Reading a minibinder interface on a DUF1579 protein

The starting design is a 92-residue helical minibinder that sits against strands and loops of its target, a DUF1579 domain-containing protein from Bacteroidota. All structures and binding outcomes here are computed, and none comes from an assay.

Target: MKKLIISVLATLFFATGTLYAQQDKVTDNKNPMNKLSFLLGEWEGTGWRMTQTGKREYTNVFEKVTCRLDCGLFIVEGLGVKTDSVTKESKTVHDAFGIIYHDAKTNSISMRAHTKDGITETVIEFLEEKLIRWNMDIPNGGKIRFTVDFKTANKWIEIGEFSRDGLNWMKFLETTLTKTRD

Starting design: GEERRDELRRLLMRFKRALARNIRKNGDDDSDDIKFLESIFDFFVDALGLDDGPFSFNRDDLERDYKDFEEDSDDDEDIFDLFMRLMEALEQ

Co-folded model of the target and the binder:
Amino acid sequence: MKKLIISVLATLFFATGTLYAQQDKVTDNKNPMNKLSFLLGEWEGTGWRMTQTGKREYTNVFEKVTCRLDCGLFIVEGLGVKTDSVTKESKTVHDAFGIIYHDAKTNSISMRAHTKDGITETVIEFLEEKLIRWNMDIPNGGKIRFTVDFKTANKWIEIGEFSRDGLNWMKFLETTLTKTRD
Amino acid sequence: GEERRDELRRLLMRFKRALARNIRKNGDDDSDDIKFLESIFDFFVDALGLDDGPFSFNRDDLERDYKDFEEDSDDDEDIFDLFMRLMEALEQ
Repeated sequence: MKKLIISVLATLFFATGTLYAQQDKVTDNKNPMNKLSFLLGEWEGTGWRMTQTGKREYTNVFEKVTCRLDCGLFIVEGLGVKTDSVTKESKTVHDAFGIIYHDAKTNSISMRAHTKDGITETVIEFLEEKLIRWNMDIPNGGKIRFTVDFKTANKWIEIGEFSRDGLNWMKFLETTLTKTRD
Repeated sequence: GEERRDELRRLLMRFKRALARNIRKNGDDDSDDIKFLESIFDFFVDALGLDDGPFSFNRDDLERDYKDFEEDSDDDEDIFDLFMRLMEALEQ
């Protein structure tokens, strides 16, 4: 059976288990996660991913983003489903659980994803207020990045790209979601 | 270990064969998707330090050498999963 594909924000994380208690002033009402409030809600749409045979594999994609602990912790649940056109049976081809949180020690927004195949963690970079990116270095100078554009109201437009040299980028993944519930 | 590298080598040979079949079937090498796949294959070969021979990629040879490579029931691996496998193989 084909491996599950992780999409969206839950795709790549580094483990950062160390918490650093700041002065009590950090516990007042200002929440560093507020700048990600546009993520909260339920999302659905479609996406495609390049396979080794040159096909673009299309799936229905669902993302649910909620928060806990006074909204200091975001929970992201991603699901990719492929429906057989004849039998009308659905098959889960992607299932991911992730968290997004502020790491006070590094003053960064971190994300950790769990799938059946493992755990990853990364840091979210803001290119613009509603344009986020995370990166992944792979051996031999290769690079992967995911960019998600939220600038159009209720739209989640994500691309995944690969580069051999960090200069020329080629798309291997694209997902377009619409928010269905706040 | 060597087991992860051996597994990836086997996947790369399947990758090469699937790519050759795609080129033969379509006959158009200007496709951005095909060029992307060639770039990925070359990247993996370089990253694993593989010699010429079975991993060399030549379009003239692909049409000739893979003519009998037909409708194989190969598993269709996601490119992202191949990146993950490469990272595991090289972090030993």

Binder helices 2 and 4 cover a hydrophobic target surface that includes Met50, Ile138, Phe162 and Phe172. Helix 1 and the loop before helix 4 meet the target's Gln52 and Thr53. Each candidate carries mutations in the binder and is compared with the template, the best design so far.

1. Is predicted binding lower or higher after D32E/F43T? Result: Far lower, with no reliable pose. In the template, binder Asp32 only grazes target Met170, while Phe43 lies against target Ile138, Asn140, Gly142, Phe162 and Arg164. Threonine probably cannot cover that patch, though the two mutations are not separated.

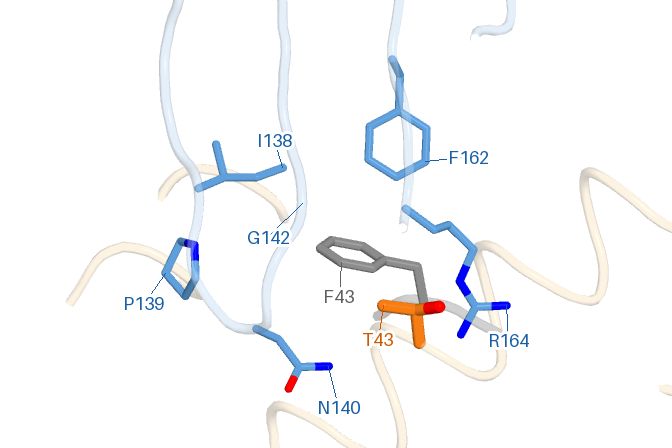
F43T overlaid on the template's pose near target Ile138, Phe162 and Arg164, with the old side chain gray, the new one orange and target residues blue. Only one of the repeated predictions is pictured each time, with dashes for its possible hydrogen bonds; the text counts only contacts that most of the models share.

2. Should I expect F43D/A47V to boost binding? Result: No, expect a steep decline. The model cannot place this binder confidently. Aspartate would bring charge to the largely nonpolar site of binder Phe43, and valine adds bulk where Ala47 meets target Asn140. Either could hurt.

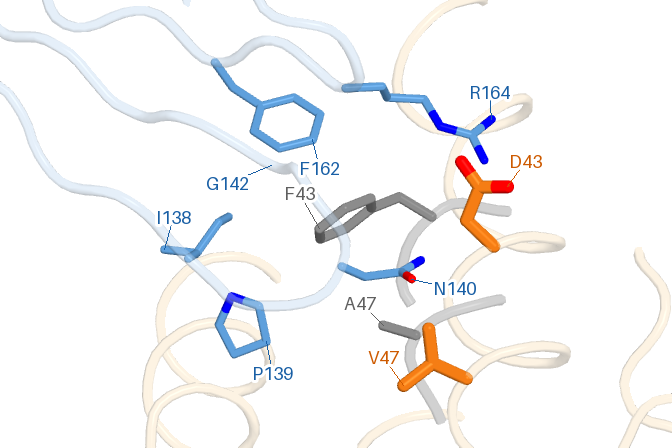
F43D/A47V overlaid on the template's pose near target Ile138, Asn140 and Phe162.

3. Could D81S cost the binder some of its grip? Result: No, the predicted grip tightens. Binder Asp81 has no stable contact, whereas Ser81 hydrogen-bonds to target Asp117, and binder Met84 settles against target Asp117 and Gly118. Removing a negative charge near another plausibly lets helix 4 approach. This becomes the template.

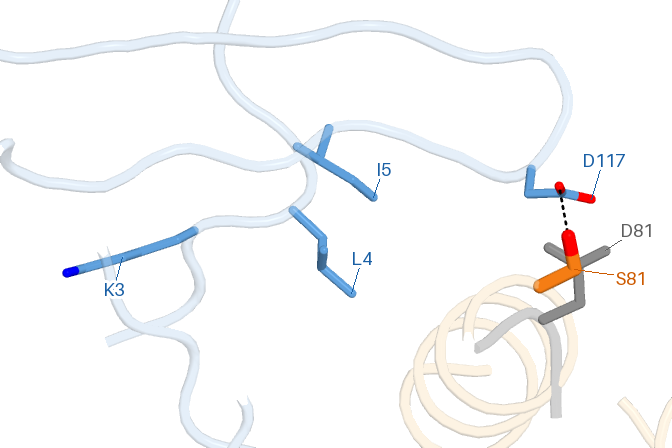
D81S with target Asp117.

4. On a budget that covers only improvements, does D75E/D78Q qualify? Result: It doesn't; predicted binding drops sharply, and the pose is uncertain. The template's Asp75 and Asp78 form salt bridges with target Lys91 and Arg49, respectively. One acid is lengthened and the other neutralized, so the cause is ambiguous.

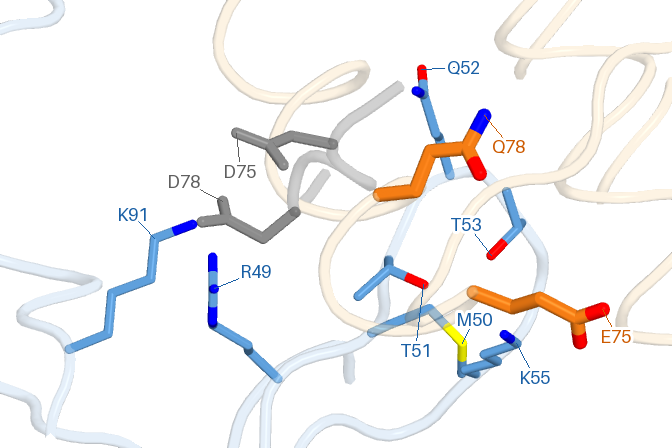
D75E/D78Q overlaid on the template's pose near target Arg49 and Lys91.

5. Is the interaction likely to be reinforced by D32E/E77A? Result: Yes, likely reinforced. Binder position 32 has no lasting contact either way, and Ala77 keeps the backbone hydrogen bond to target Gln52. Binder Ile79 gains target Phe172 and binder Arg85 pairs with target Asp117, while contacts from binder Asp33 to target Met50 and binder Asp76 to target Thr51 lapse. These shifts do not clearly explain the gain. Both mutations carry forward.

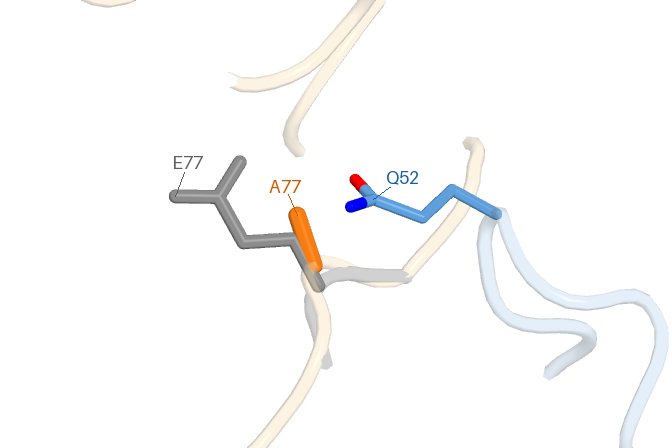
E77A with target Gln52.

6. Does the R14H candidate outperform the template? Result: No, predicted binding is on par. Binder Arg14 merely brushes target Gln52 and Thr53, while His14 rests against Gln52. This position appears tolerant, and the template stands.

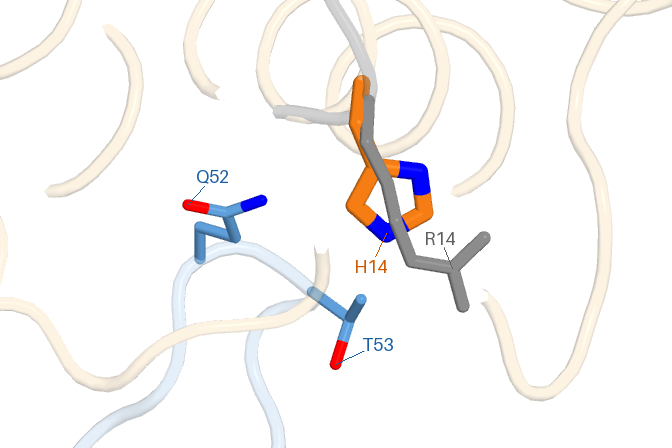
R14H with target Gln52 and Thr53.

7. Is predicted binding lower or higher after F43A? Result: Far lower, with no dependable pose. This single mutation removes the binder ring that spans target Ile138, Phe162 and their neighbours. Its loss alone is enough, which suggests that the ring anchors helix 2.

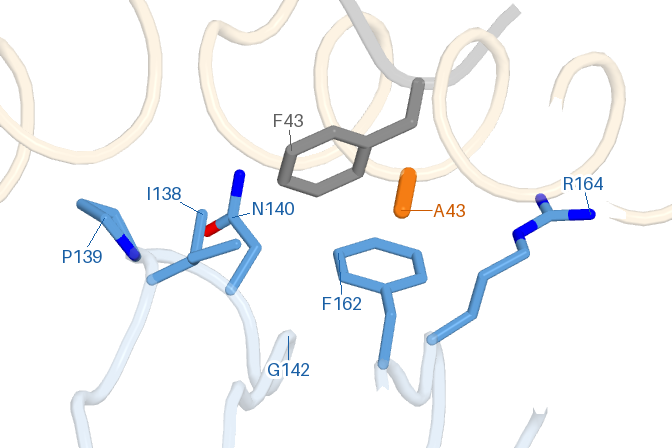
F43A with target Ile138, Gly142 and Phe162.

8. Should I expect D33V/D78Q to boost binding? Result: No, expect a large decline, with no clear placement on the target. Binder Asp33 pairs with target Arg56, and binder Asp78 with target Arg49. Neither replacement can form a salt bridge, but their separate effects are unknown.

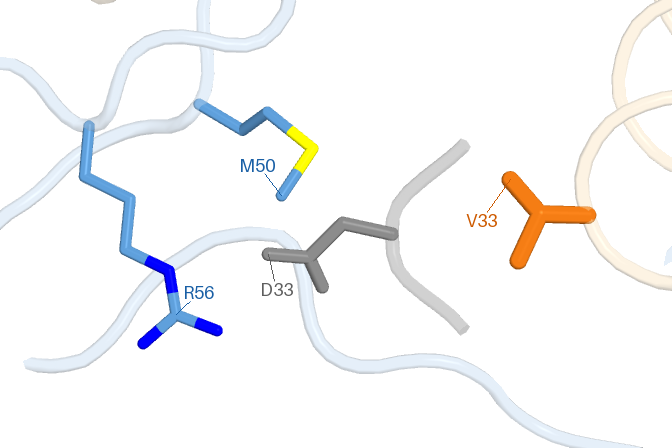
D33V overlaid on the template's pose near target Met50 and Arg56.

9. Could A18Q/L82N cost the binder some of its grip? Result: Yes, the predicted grip loosens greatly, and the model finds no convincing pose. Binder Ala18 nestles against target Thr53, and binder Leu82 just reaches target Gln52. Glutamine may crowd the target loop, or asparagine may destabilize helix 4.

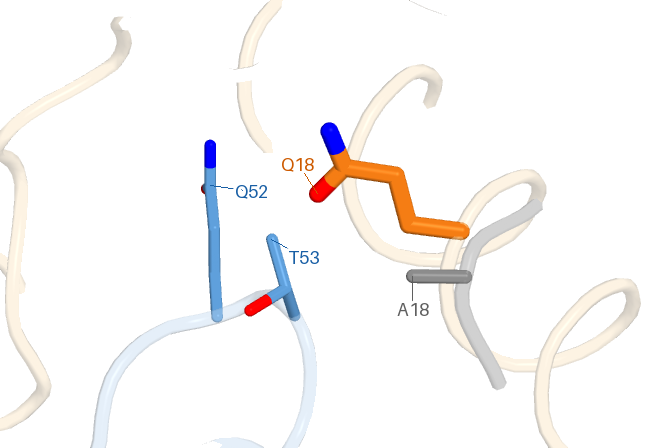
A18Q with target Gln52 and Thr53.

10. If only gains are worth paying for, does F43Y/M87Y qualify? Result: It doesn't; predicted binding is flat. Binder Tyr43 retains target Ile138, Phe162 and Arg164, gives up Asn140 and Gly142, and hydrogen-bonds to the Pro139 backbone. Binder position 87 trades target Met136 and Ile138 for Pro139. Keeping an aromatic ring at 43 probably preserves the anchor. The template stays.

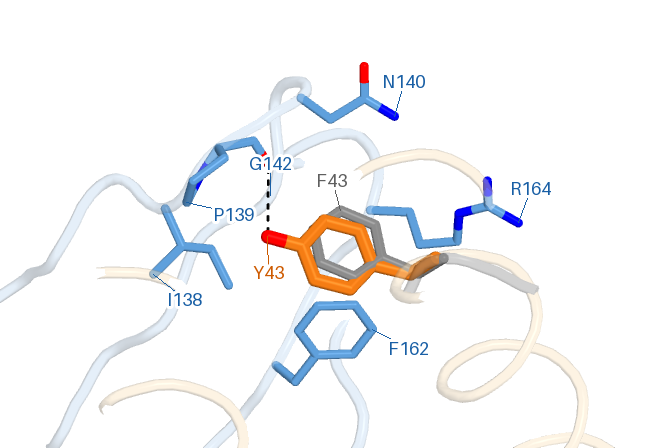
F43Y with target Ile138, Pro139, Phe162 and Arg164.

11. Is the interaction likely to be reinforced by F43Q/A77H? Result: No, likely undermined severely, leaving the pose unresolved. Glutamine lacks the broad nonpolar face that binder Phe43 presents to the target. That could suffice, although histidine might also disturb the backbone bond from binder position 77 to target Gln52.

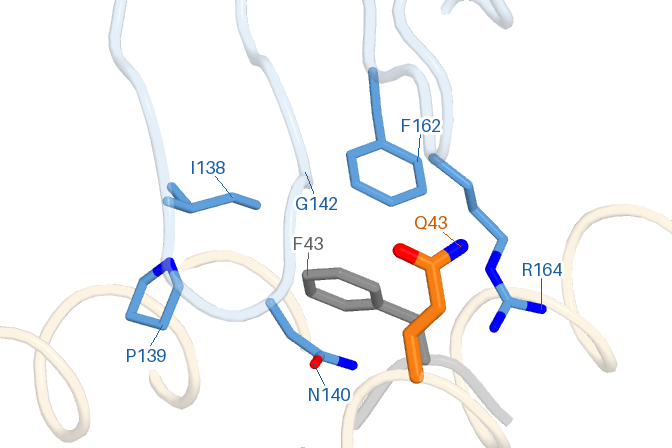
F43Q overlaid on the template's pose near target Ile138 and Phe162.

12. Does the L37F candidate outperform the template? Result: No, it is predicted to underperform. Binder Leu37 touches target Met50 and Gly54, and Phe37 reaches the whole stretch between them too. However, binder Ile79 loses target Phe172. The ring may displace its neighbours, so wider contact need not mean a better fit.

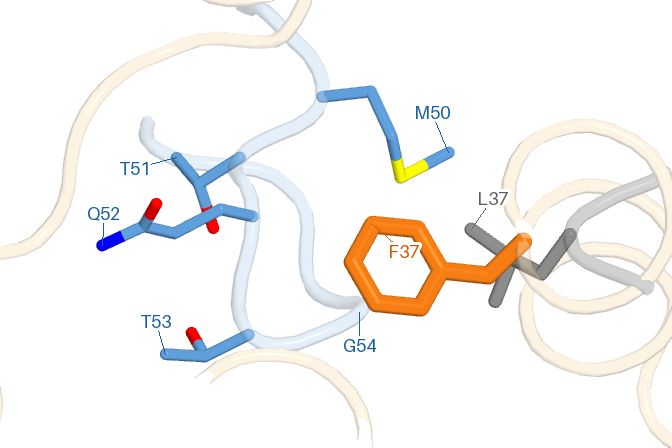
L37F with target Met50 through Gly54.

13. Is predicted binding lower or higher after A18M? Result: Lower. Binder Met18 still meets target Thr53, but the salt bridge from binder Arg85 to target Asp117 disappears. Together with the glutamine candidate, this suggests little room at position 18.

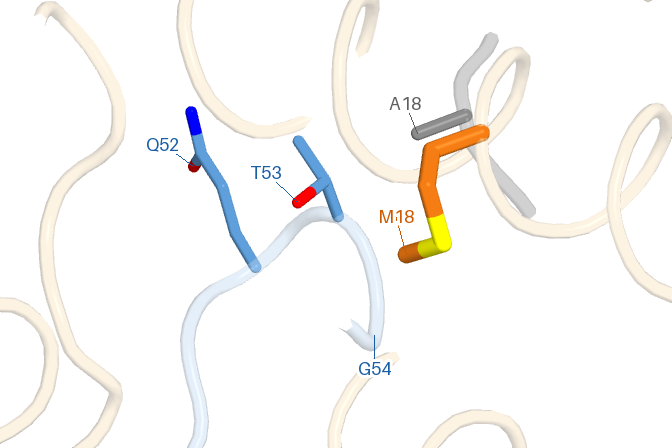
A18M with target Gln52, Thr53 and Gly54.

14. Should I expect L37F/F43V to boost binding? Result: No, expect a major decline, without a trustworthy pose. L37F alone does less harm, which implicates the valine at binder position 43. Though hydrophobic, it is probably too short to span target Ile138 and Phe162.

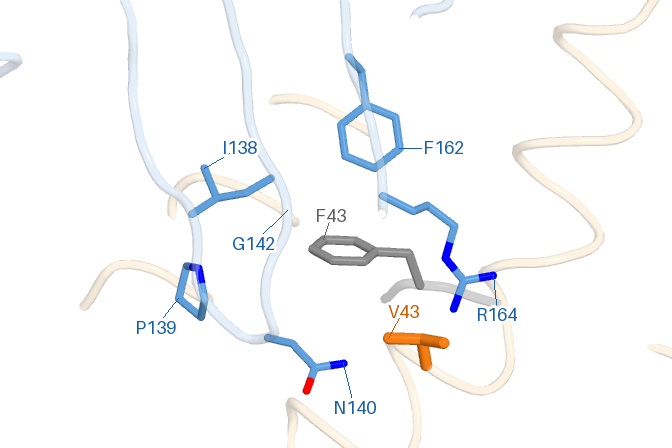
F43V overlaid on the template's pose near target Ile138 and Phe162.

15. Could I40L/D78T cost the binder some of its grip? Result: No, the predicted grip tightens. Binder Leu40 keeps contact with target Phe162, and binder Thr78 still leans on target Arg49 without the salt bridge. Binder Phe83 gains target Phe172, while the Arg85 link to target Asp117 is lost. Improved packing may outweigh the lost charge pairs, so a missing Arg49 bridge need not explain the D78Q outcomes. Both mutations join the template.

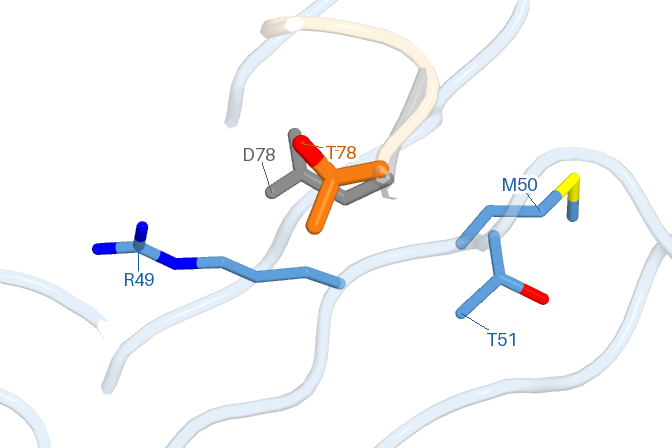
D78T with target Arg49, Met50 and Thr51.

16. With funds only for better binders, does D76L/L82F qualify? Result: It doesn't; predicted binding falls a long way, and no pose is well defined. Binder Asp76 lies against target Thr53, and binder Leu82 against target Gln52. Larger hydrophobic groups may suit this polar loop poorly, but neither is tested alone.

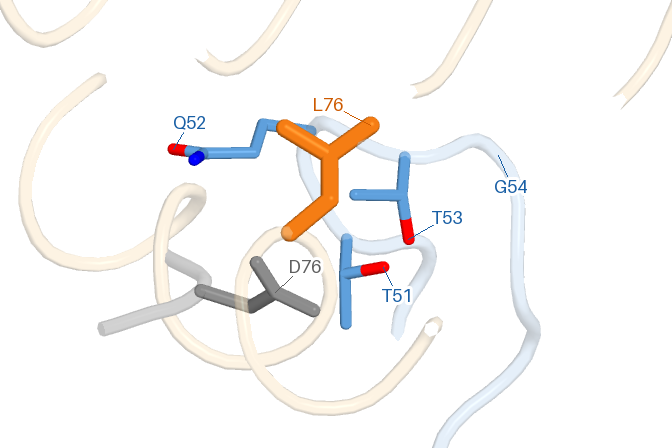
D76L overlaid on the template's pose near target Gln52 and Thr53.

17. Is the interaction likely to be reinforced by K25D/D42E/I79V? Result: Yes, likely reinforced. Binder position 25 stays without a steady contact. Binder Glu42, perhaps through its longer reach, forms a salt bridge with target Arg164, which Asp42 only skims. Binder Val79 lets go of target Thr51 but keeps Phe172 and Met50, including the Met50 backbone bond. The backbone of binder Leu11 also bonds to target Gln52. Credit cannot be divided, and all three mutations are kept.

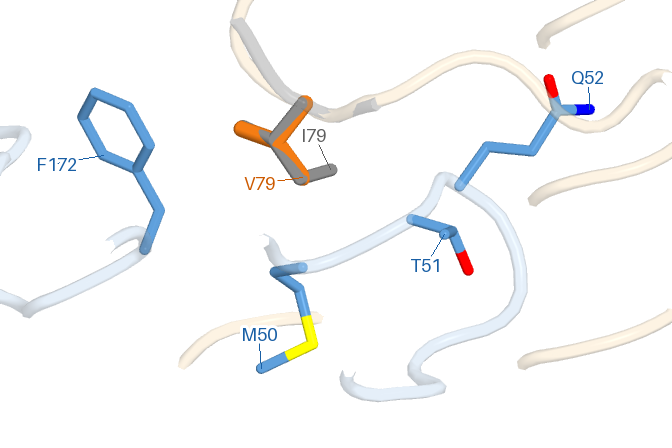
I79V with target Met50, Thr51 and Phe172.

The best design overall carries K25D/D32E/I40L/D42E/E77A/D78T/I79V/D81S. It is predicted to bind far better than the start, with a confidently modelled interface.

Final design: GEERRDELRRLLMRFKRALARNIRDNGDDDSEDIKFLESLFEFFVDALGLDDGPFSFNRDDLERDYKDFEEDSDDDATVFSLFMRLMEALEQ

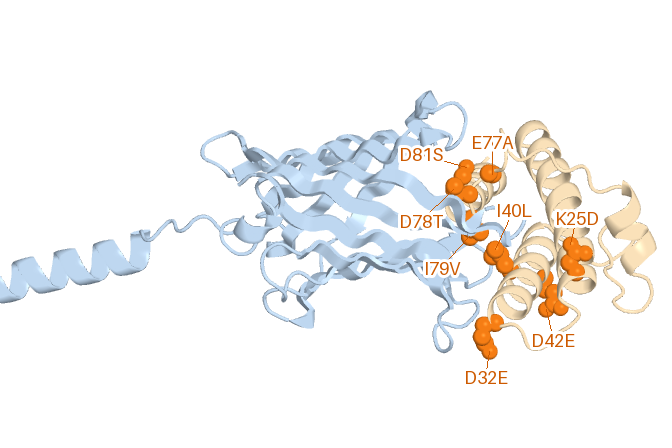
The final complex, with the target pale blue, the binder pale orange and side chains that differ from the start as orange spheres.

For this target, the predictions favor a hydrophobic centre with polar partners at its edge. The clearest need is an aromatic ring at binder position 43, over target Ile138 and Phe162. Binder Phe36, Leu40, Val79, Phe80, Phe83 and Met87 cover the rest of the nonpolar surface, though their individual importance is untested.

Along the target stretch from Met50 to Gly54, the predictions favor modest side chains: alanine at binder position 18 and leucine at 37, with backbone hydrogen bonds from 77 and 79. At the edge, the best design sets Asp33 against target Arg56, Glu42 and Asp46 against target Arg164, and a neutral Ser81 against target Asp117. Binder position 78 can do without its charge. The changes to avoid are non-aromatic residues at 43, added bulk at 18 or 37 and, less certainly, an acid at 81 or larger hydrophobic groups at 76 and 82 together.